Client: What are the two sequences?

Consultant: The target, a pentapeptide repeat-containing protein from a Euryarchaeota archaeon, is MNETVAGLYIMLGENATLVQQLQSELVIQENLAIHWRDAAENNSANGWSNYLAGTDLSGADLTGALLVGASLYGTVLTHAYLGGVNLSDTDMRYADLRDAYLGYADLTGADTYQIRLDRVTWDNTICPDGTNSNDNGNTCVNNL

The starting design, a 63-residue minibinder, is SLSESEKELIALRKRFAEVFDELEEEEDSGEPDEERIKELKAELKKLIVRILKVQAIVYEENQ

Structure prediction before any mutation:
Amino acid sequence: MNETVAGLYIMLGENATLVQQLQSELVIQENLAIHWRDAAENNSANGWSNYLAGTDLSGADLTGALLVGASLYGTVLTHAYLGGVNLSDTDMRYADLRDAYLGYADLTGADTYQIRLDRVTWDNTICPDGTNSNDNGNTCVNNL
Amino acid sequence: SLSESEKELIALRKRFAEVFDELEEEEDSGEPDEERIKELKAELKKLIVRILKVQAIVYEENQ
């Protein structure tokens, strides 16, 4: 369930993406600056985690990042370090995590339609179905 | 009355808006500087990462 995300969304006002490479209507980029100003003025529900769709976070070290319930729709996370990160209830449809590190990450309830997971490092990862990758042959690919 | 992490978050969001506006201006120019665009995109990535980490700290402080 995405109650934490809904709370974050309320704080952000409009849930517009900062950088969305998969959105078909990129012509409205000017309104993103207005949305950012609204996000800066709202409460904890306005975490920027709802603005990550389509962004290029390749190679990023996201240790300690607040990502529960985030929209990572189409986000590029190739080679990213997500060790120990709580990714529960995230929207990860079309996200690209090839070569990412997901040891000890929590993917419970993540939406993984068309996710790319080639060469992901799994280690005690909680899979979207709530099982542990180590009990699934050291992977989550059959437990999405 | 604002914590140090809340002050940092405000400053980071302001810096992000400044860099985002600069990137948009460069991309819309008649002769975009490709190297500058790469620099601005790299800076935005760093800011997004830092914002997400500082937001986690602020969230924990207010629990």

Client: Where do they meet?

Consultant: Two binder helices lie against a helical stretch of the target and the loops that follow it. On the first helix, Phe16 touches the target's Trp36 and Trp48, and Asp21 pairs with its Arg37. The second helix sets hydrophobic side chains against the target's Leu57, Leu62, Leu66 and Leu67, with Lys45 and Lys53 making salt bridges alongside. All structures and outcomes here are computed predictions, not measurements.

Client: What does Q55M do on the second helix?

Consultant: Predicted affinity is about the same, so the parent sequence stays. Gln55 packs on the target's Trp48 and hydrogen-bonds to its backbone. Methionine gives up that bond but also touches Trp36 and Leu66. The pose shifts and the binder's Asp21 loses its salt bridge, so gains and losses may cancel.

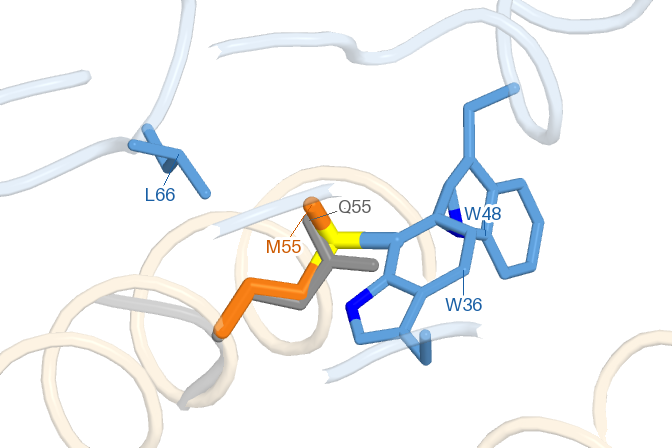
Q55M near the target's Trp36, Trp48 and Leu66, with the old binder laid onto the new pose, the old side chain gray, the new one orange and target residues blue. Only one of the repeated predictions is pictured each time, with dashes for its possible hydrogen bonds; only those that persist from model to model count as bonds in the text.

Client: And E24P/K53W?

Consultant: This design is far less likely to bind, by the model, and has no reliable pose. In the parent sequence, Glu24 makes no steady contact, while Lys53 pairs with the target's Asp61 and packs on Leu62. Tryptophan cannot form that salt bridge, and proline may disrupt the first helix. Either could be responsible.

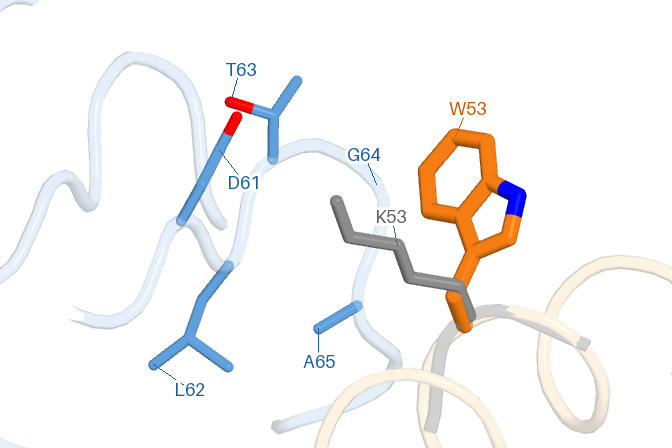
K53W laid onto the earlier pose, by the target's Asp61, Leu62 and Ala65.

Client: How does V49N fare?

Consultant: Predicted affinity decreases sharply, and the model cannot place the binder with confidence. Val49, on the second helix, rests on the target's Leu62. A polar amide probably suits that greasy surface poorly, since it would shed water without finding a hydrogen-bond partner.

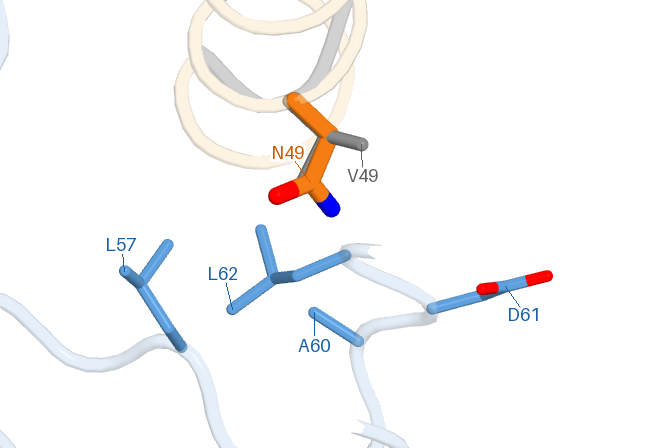
V49N laid onto the earlier pose, near the target's Leu57 and Leu62.

Client: What about Y59F, near the binder's C-terminus?

Consultant: It ranks level with the parent sequence and is not kept. Both rings pack on the target's Leu66, which suggests that the tyrosine hydroxyl adds little.

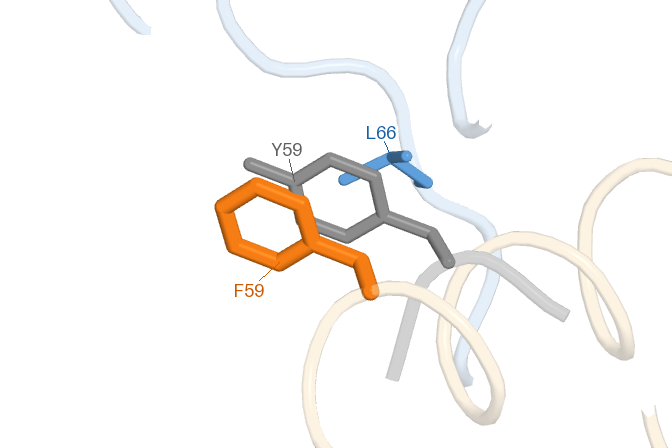
Y59F beside the target's Leu66.

Client: What happens with K45I?

Consultant: It comes out behind in the prediction, with no dependable pose. The binder's Lys45 forms a salt bridge with the target's Asp56, packs on Leu57, and hydrogen-bonds to both the side chain and backbone of Ser58. Isoleucine offers only packing, so losing the polar contacts is the likely cost.

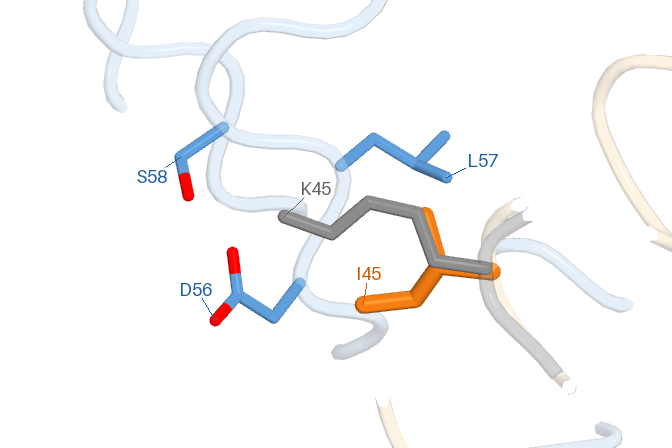
K45I laid onto the earlier pose, by the target's Asp56, Leu57 and Ser58.

Client: And F16Y on the first helix?

Consultant: Predicted affinity increases, and this becomes the parent sequence. Phe16 packs on the target's Trp36 and Trp48. In a shifted pose, Tyr16 keeps Trp36 and touches Leu32 in place of Trp48. The ring may sit better against the target's helix, but no hydrogen bond appears for the hydroxyl, so the cause is uncertain.

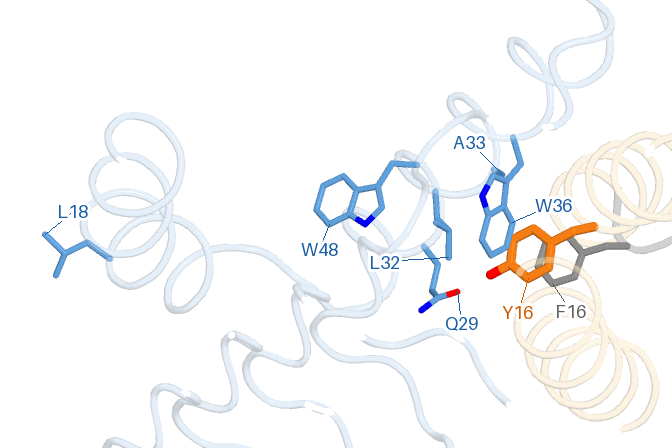
F16Y among target residues including Leu32, Trp36 and Trp48.

Client: What does K14M/L52N give?

Consultant: It ranks much lower, and no convincing pose emerges. Lys14 only grazes the target's Ala40, whereas the binder's Leu52 nestles against the target's own Leu52 and Leu67. Putting an amide among those leucines looks the likelier problem, though the two changes are not separated.

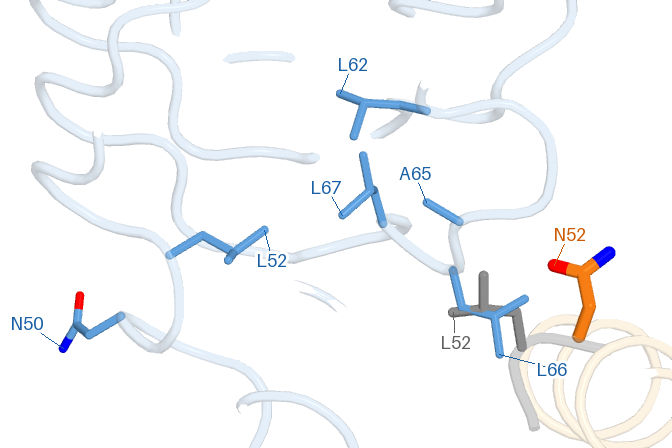
L52N near the target's Leu52, Leu66 and Leu67.

Client: How about A17H?

Consultant: The model rates it less likely to bind. Ala17, on the first helix, packs against the target's Arg37. Histidine hydrogen-bonds to Asn43 instead, and the pose moves, bringing the binder's Tyr16 onto Trp48. A small side chain may be what lets this helix lie close to Arg37.

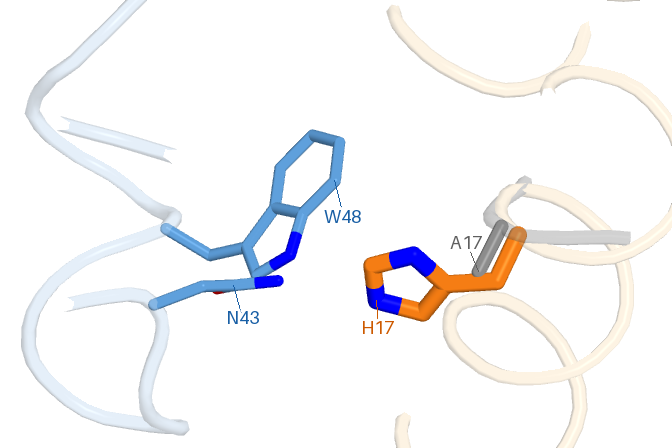
A17H with the target's Asn43 and Trp48, the old binder laid onto the new pose.

Client: What is the result of K45R?

Consultant: Predicted affinity decreases. Arginine keeps the salt bridge to the target's Asp56 but loses lysine's packing on Asp56 and Leu57 and its hydrogen bonds to Ser58. Positive charge alone seems insufficient, and lysine's compact tip probably fits this loop better.

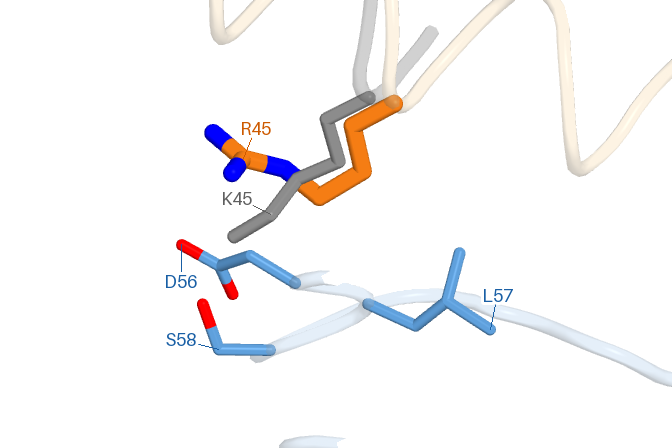
K45R beside the target's Asp56, Leu57 and Ser58.

Client: And L9H/A56K?

Consultant: That design ranks lower. Leu9 has no steady contact in the parent sequence, and His9 reaches the target's Ala45. The binder's Lys56 touches Leu66, as its alanine did, and adds Gly64. However, the pose shifts and the binder's Lys45 loses its salt bridge to Asp56. That may outweigh the added packing, though neither change can be singled out.

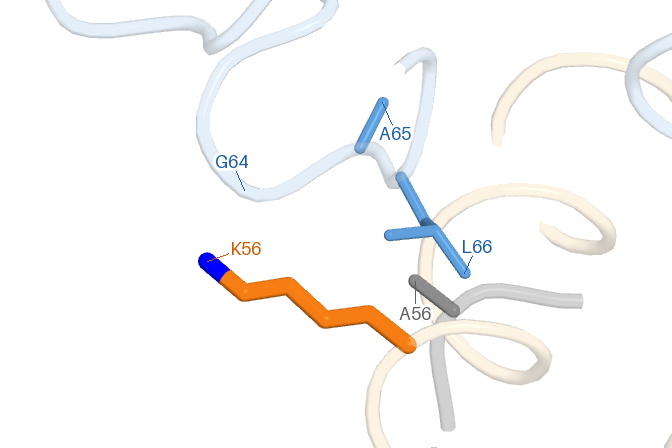
A56K near the target's Gly64, Ala65 and Leu66.

Client: Does E27K make a difference?

Consultant: Predicted affinity is essentially unchanged, and the change is not carried forward. Glu27, on the first helix, has no steady partner, and lysine merely brushes the target's Leu26. Charge probably matters little at this fringe.

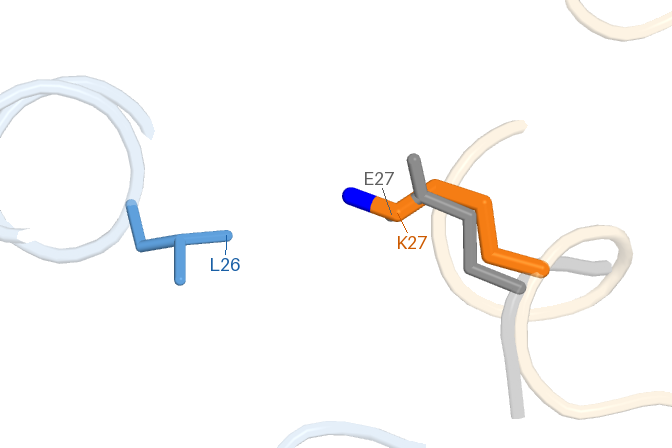
E27K near the target's Leu26.

Client: What about E24K/Q55H?

Consultant: It comes out ahead in the prediction and becomes the parent sequence, with Tyr16 retained. Glu24 sits close to the target's Glu30, like charge against like, and Lys24 turns that into a salt bridge. Gln55 hydrogen-bonds to the target's Asn50 in the Tyr16 design, and His55 keeps the bond while adding packing on Leu66.

Elsewhere, the binder's Leu23 gains contact with Leu26, its Leu44 with Gln29, and its Lys41 pairs with Glu25. Both changes make chemical sense, but their separate shares are unknown.

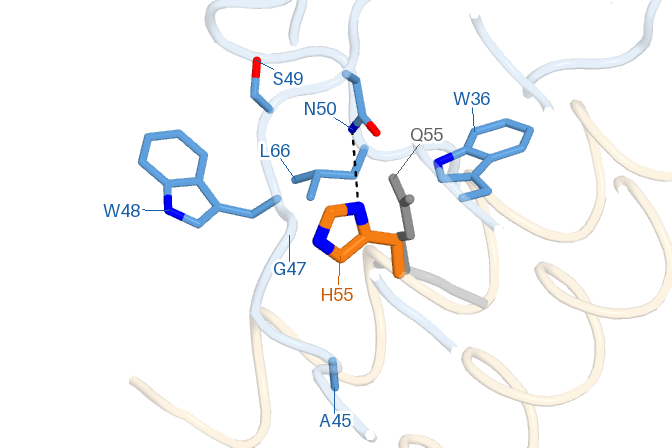
Q55H among target residues including Trp48, Asn50 and Leu66.

Client: How does L44F/H55R compare?

Consultant: It falls far behind in the prediction. Phe44 packs on the target's Gln29, as leucine does. Arg55 keeps histidine's contacts with Asn50 and Leu66, adds Trp48, and hydrogen-bonds to the backbone of Ser49 and Leu66. Yet the binder's first helix loses packing on Ala45 and Leu26, along with the Lys24 salt bridge. One or both larger side chains may unseat that helix.

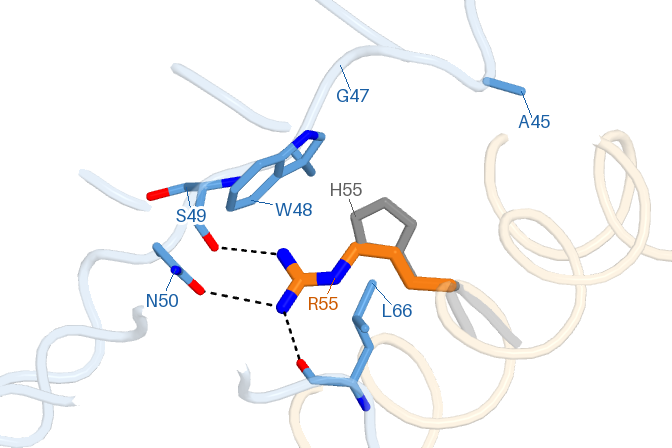
H55R by the target's Trp48, Ser49, Asn50 and Leu66.

Client: And L9V/H55Y?

Consultant: By the model, it is less likely to bind. Val9 touches the target's Ala45, as Leu9 now does. Tyr55 keeps Leu66 and reaches Asn46 and Gly47, trading the Asn50 hydrogen bond for one to the Gly47 backbone. The binder's Ile10 and Arg13 also gain loop contacts. Losing Asn50 could matter, but the contacts do not clearly explain the drop.

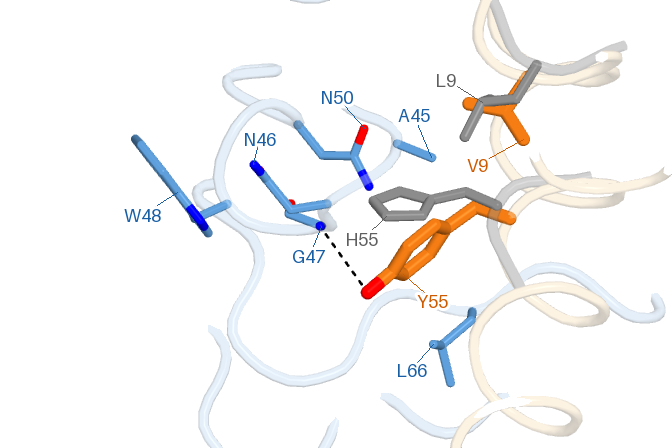
H55Y and L9V with target residues including Ala45, Gly47, Asn50 and Leu66.

Client: What comes of F20Y/K45T?

Consultant: Predicted affinity decreases steeply. Phe20 lies across the target's Leu26, Gln29, Glu30 and Ala33, and tyrosine keeps all but Leu26. Thr45 scarcely reaches Asp56 and Leu57, and lacks lysine's salt bridge and Ser58 bonds. The binder's Lys24 and Lys41 lose their salt bridges too. The other replacements of Lys45 make threonine a suspect, but Tyr20 may contribute.

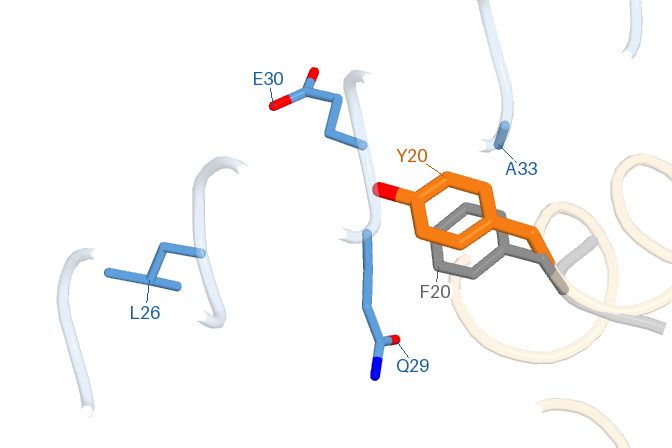
F20Y against the target's Leu26, Gln29, Glu30 and Ala33.

Client: What does L52D do?

Consultant: It ranks far lower, with no trustworthy pose. The binder's Leu52 packs among the target's Asn50, Leu52, Ala65 and Leu67, and its backbone hydrogen-bonds to that of Leu66. Aspartate would put a charge in this largely hydrophobic pocket, which is probably costly and fits the earlier design carrying asparagine here.

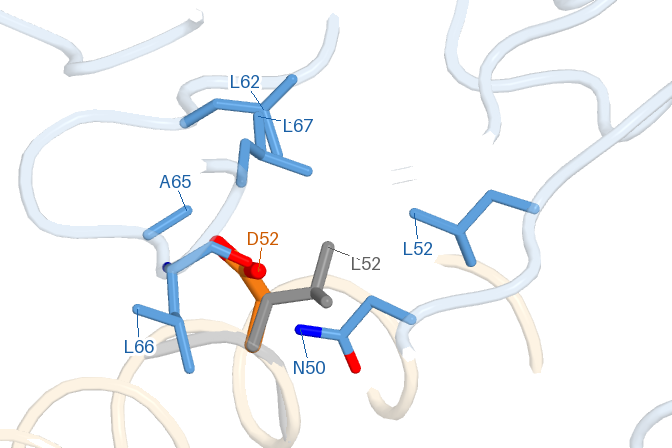
L52D laid onto the earlier pose, among the target's Asn50, Leu52, Ala65 and Leu67.

Client: And E18Q?

Consultant: The prediction barely moves, so the parent sequence stands. Glu18, on the first helix, only skims the target's Arg37, and glutamine makes no steady contact. The binder's Lys41 also loses its salt bridge to Glu25, suggesting that this pair is dispensable.

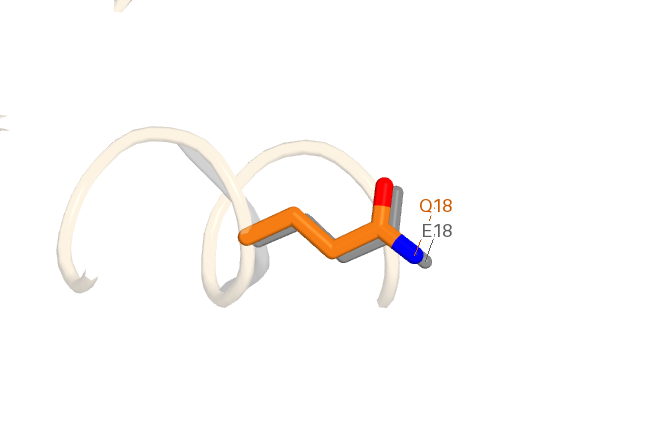
E18Q, with no target residue close enough to be drawn.

Client: Which design is best overall?

Consultant: The one carrying F16Y/E24K/Q55H. It ranks far higher than the starting design, and its predicted interface is confident.

Its sequence is SLSESEKELIALRKRYAEVFDELKEEEDSGEPDEERIKELKAELKKLIVRILKVHAIVYEENQ

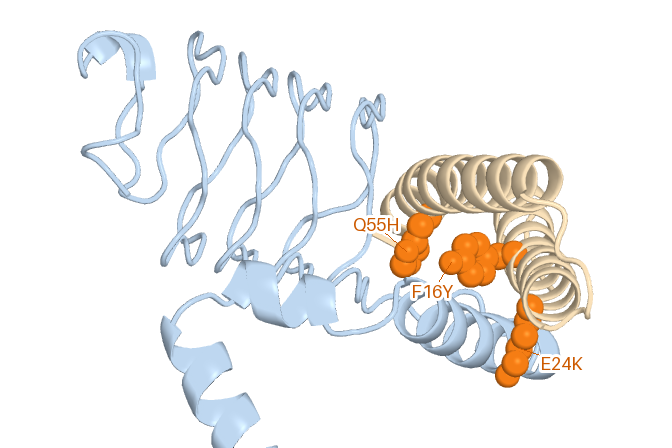
The final complex, with the target pale blue, the binder pale orange and the side chains that differ from the start as orange spheres.

Client: So what does this target want from a binder?

Consultant: The predictions favor a hydrophobic core bordered by well-placed charges. On the binder's second helix, that means leucine at 52 against the target's Leu52 and Leu67, valine at 49 on Leu62, and either tyrosine or phenylalanine at 59 on Leu66. Lysine is preferred at 45, where it engages Asp56, Leu57 and Ser58 together. The best design also keeps Lys53 by Asp61 and has His55 bridging Asn50 and Leu66.

On the first helix, they favor tyrosine at 16 against Leu32 and Trp36, and a small alanine at 17 by Arg37. Phe20 covers the target's helix, and Lys24 faces Glu30, although its benefit is seen only together with His55. Binder positions 18 and 27 appear tolerant.

The predictions argue against polar or charged side chains at 49 and 52, histidine at 17, and replacing Lys45, even with arginine. Proline at 24, tryptophan at 53, and arginine or tyrosine at 55 deserve caution, though each appears only alongside another change. Extra contacts at one position do not ensure higher predicted affinity, especially when contacts elsewhere give way.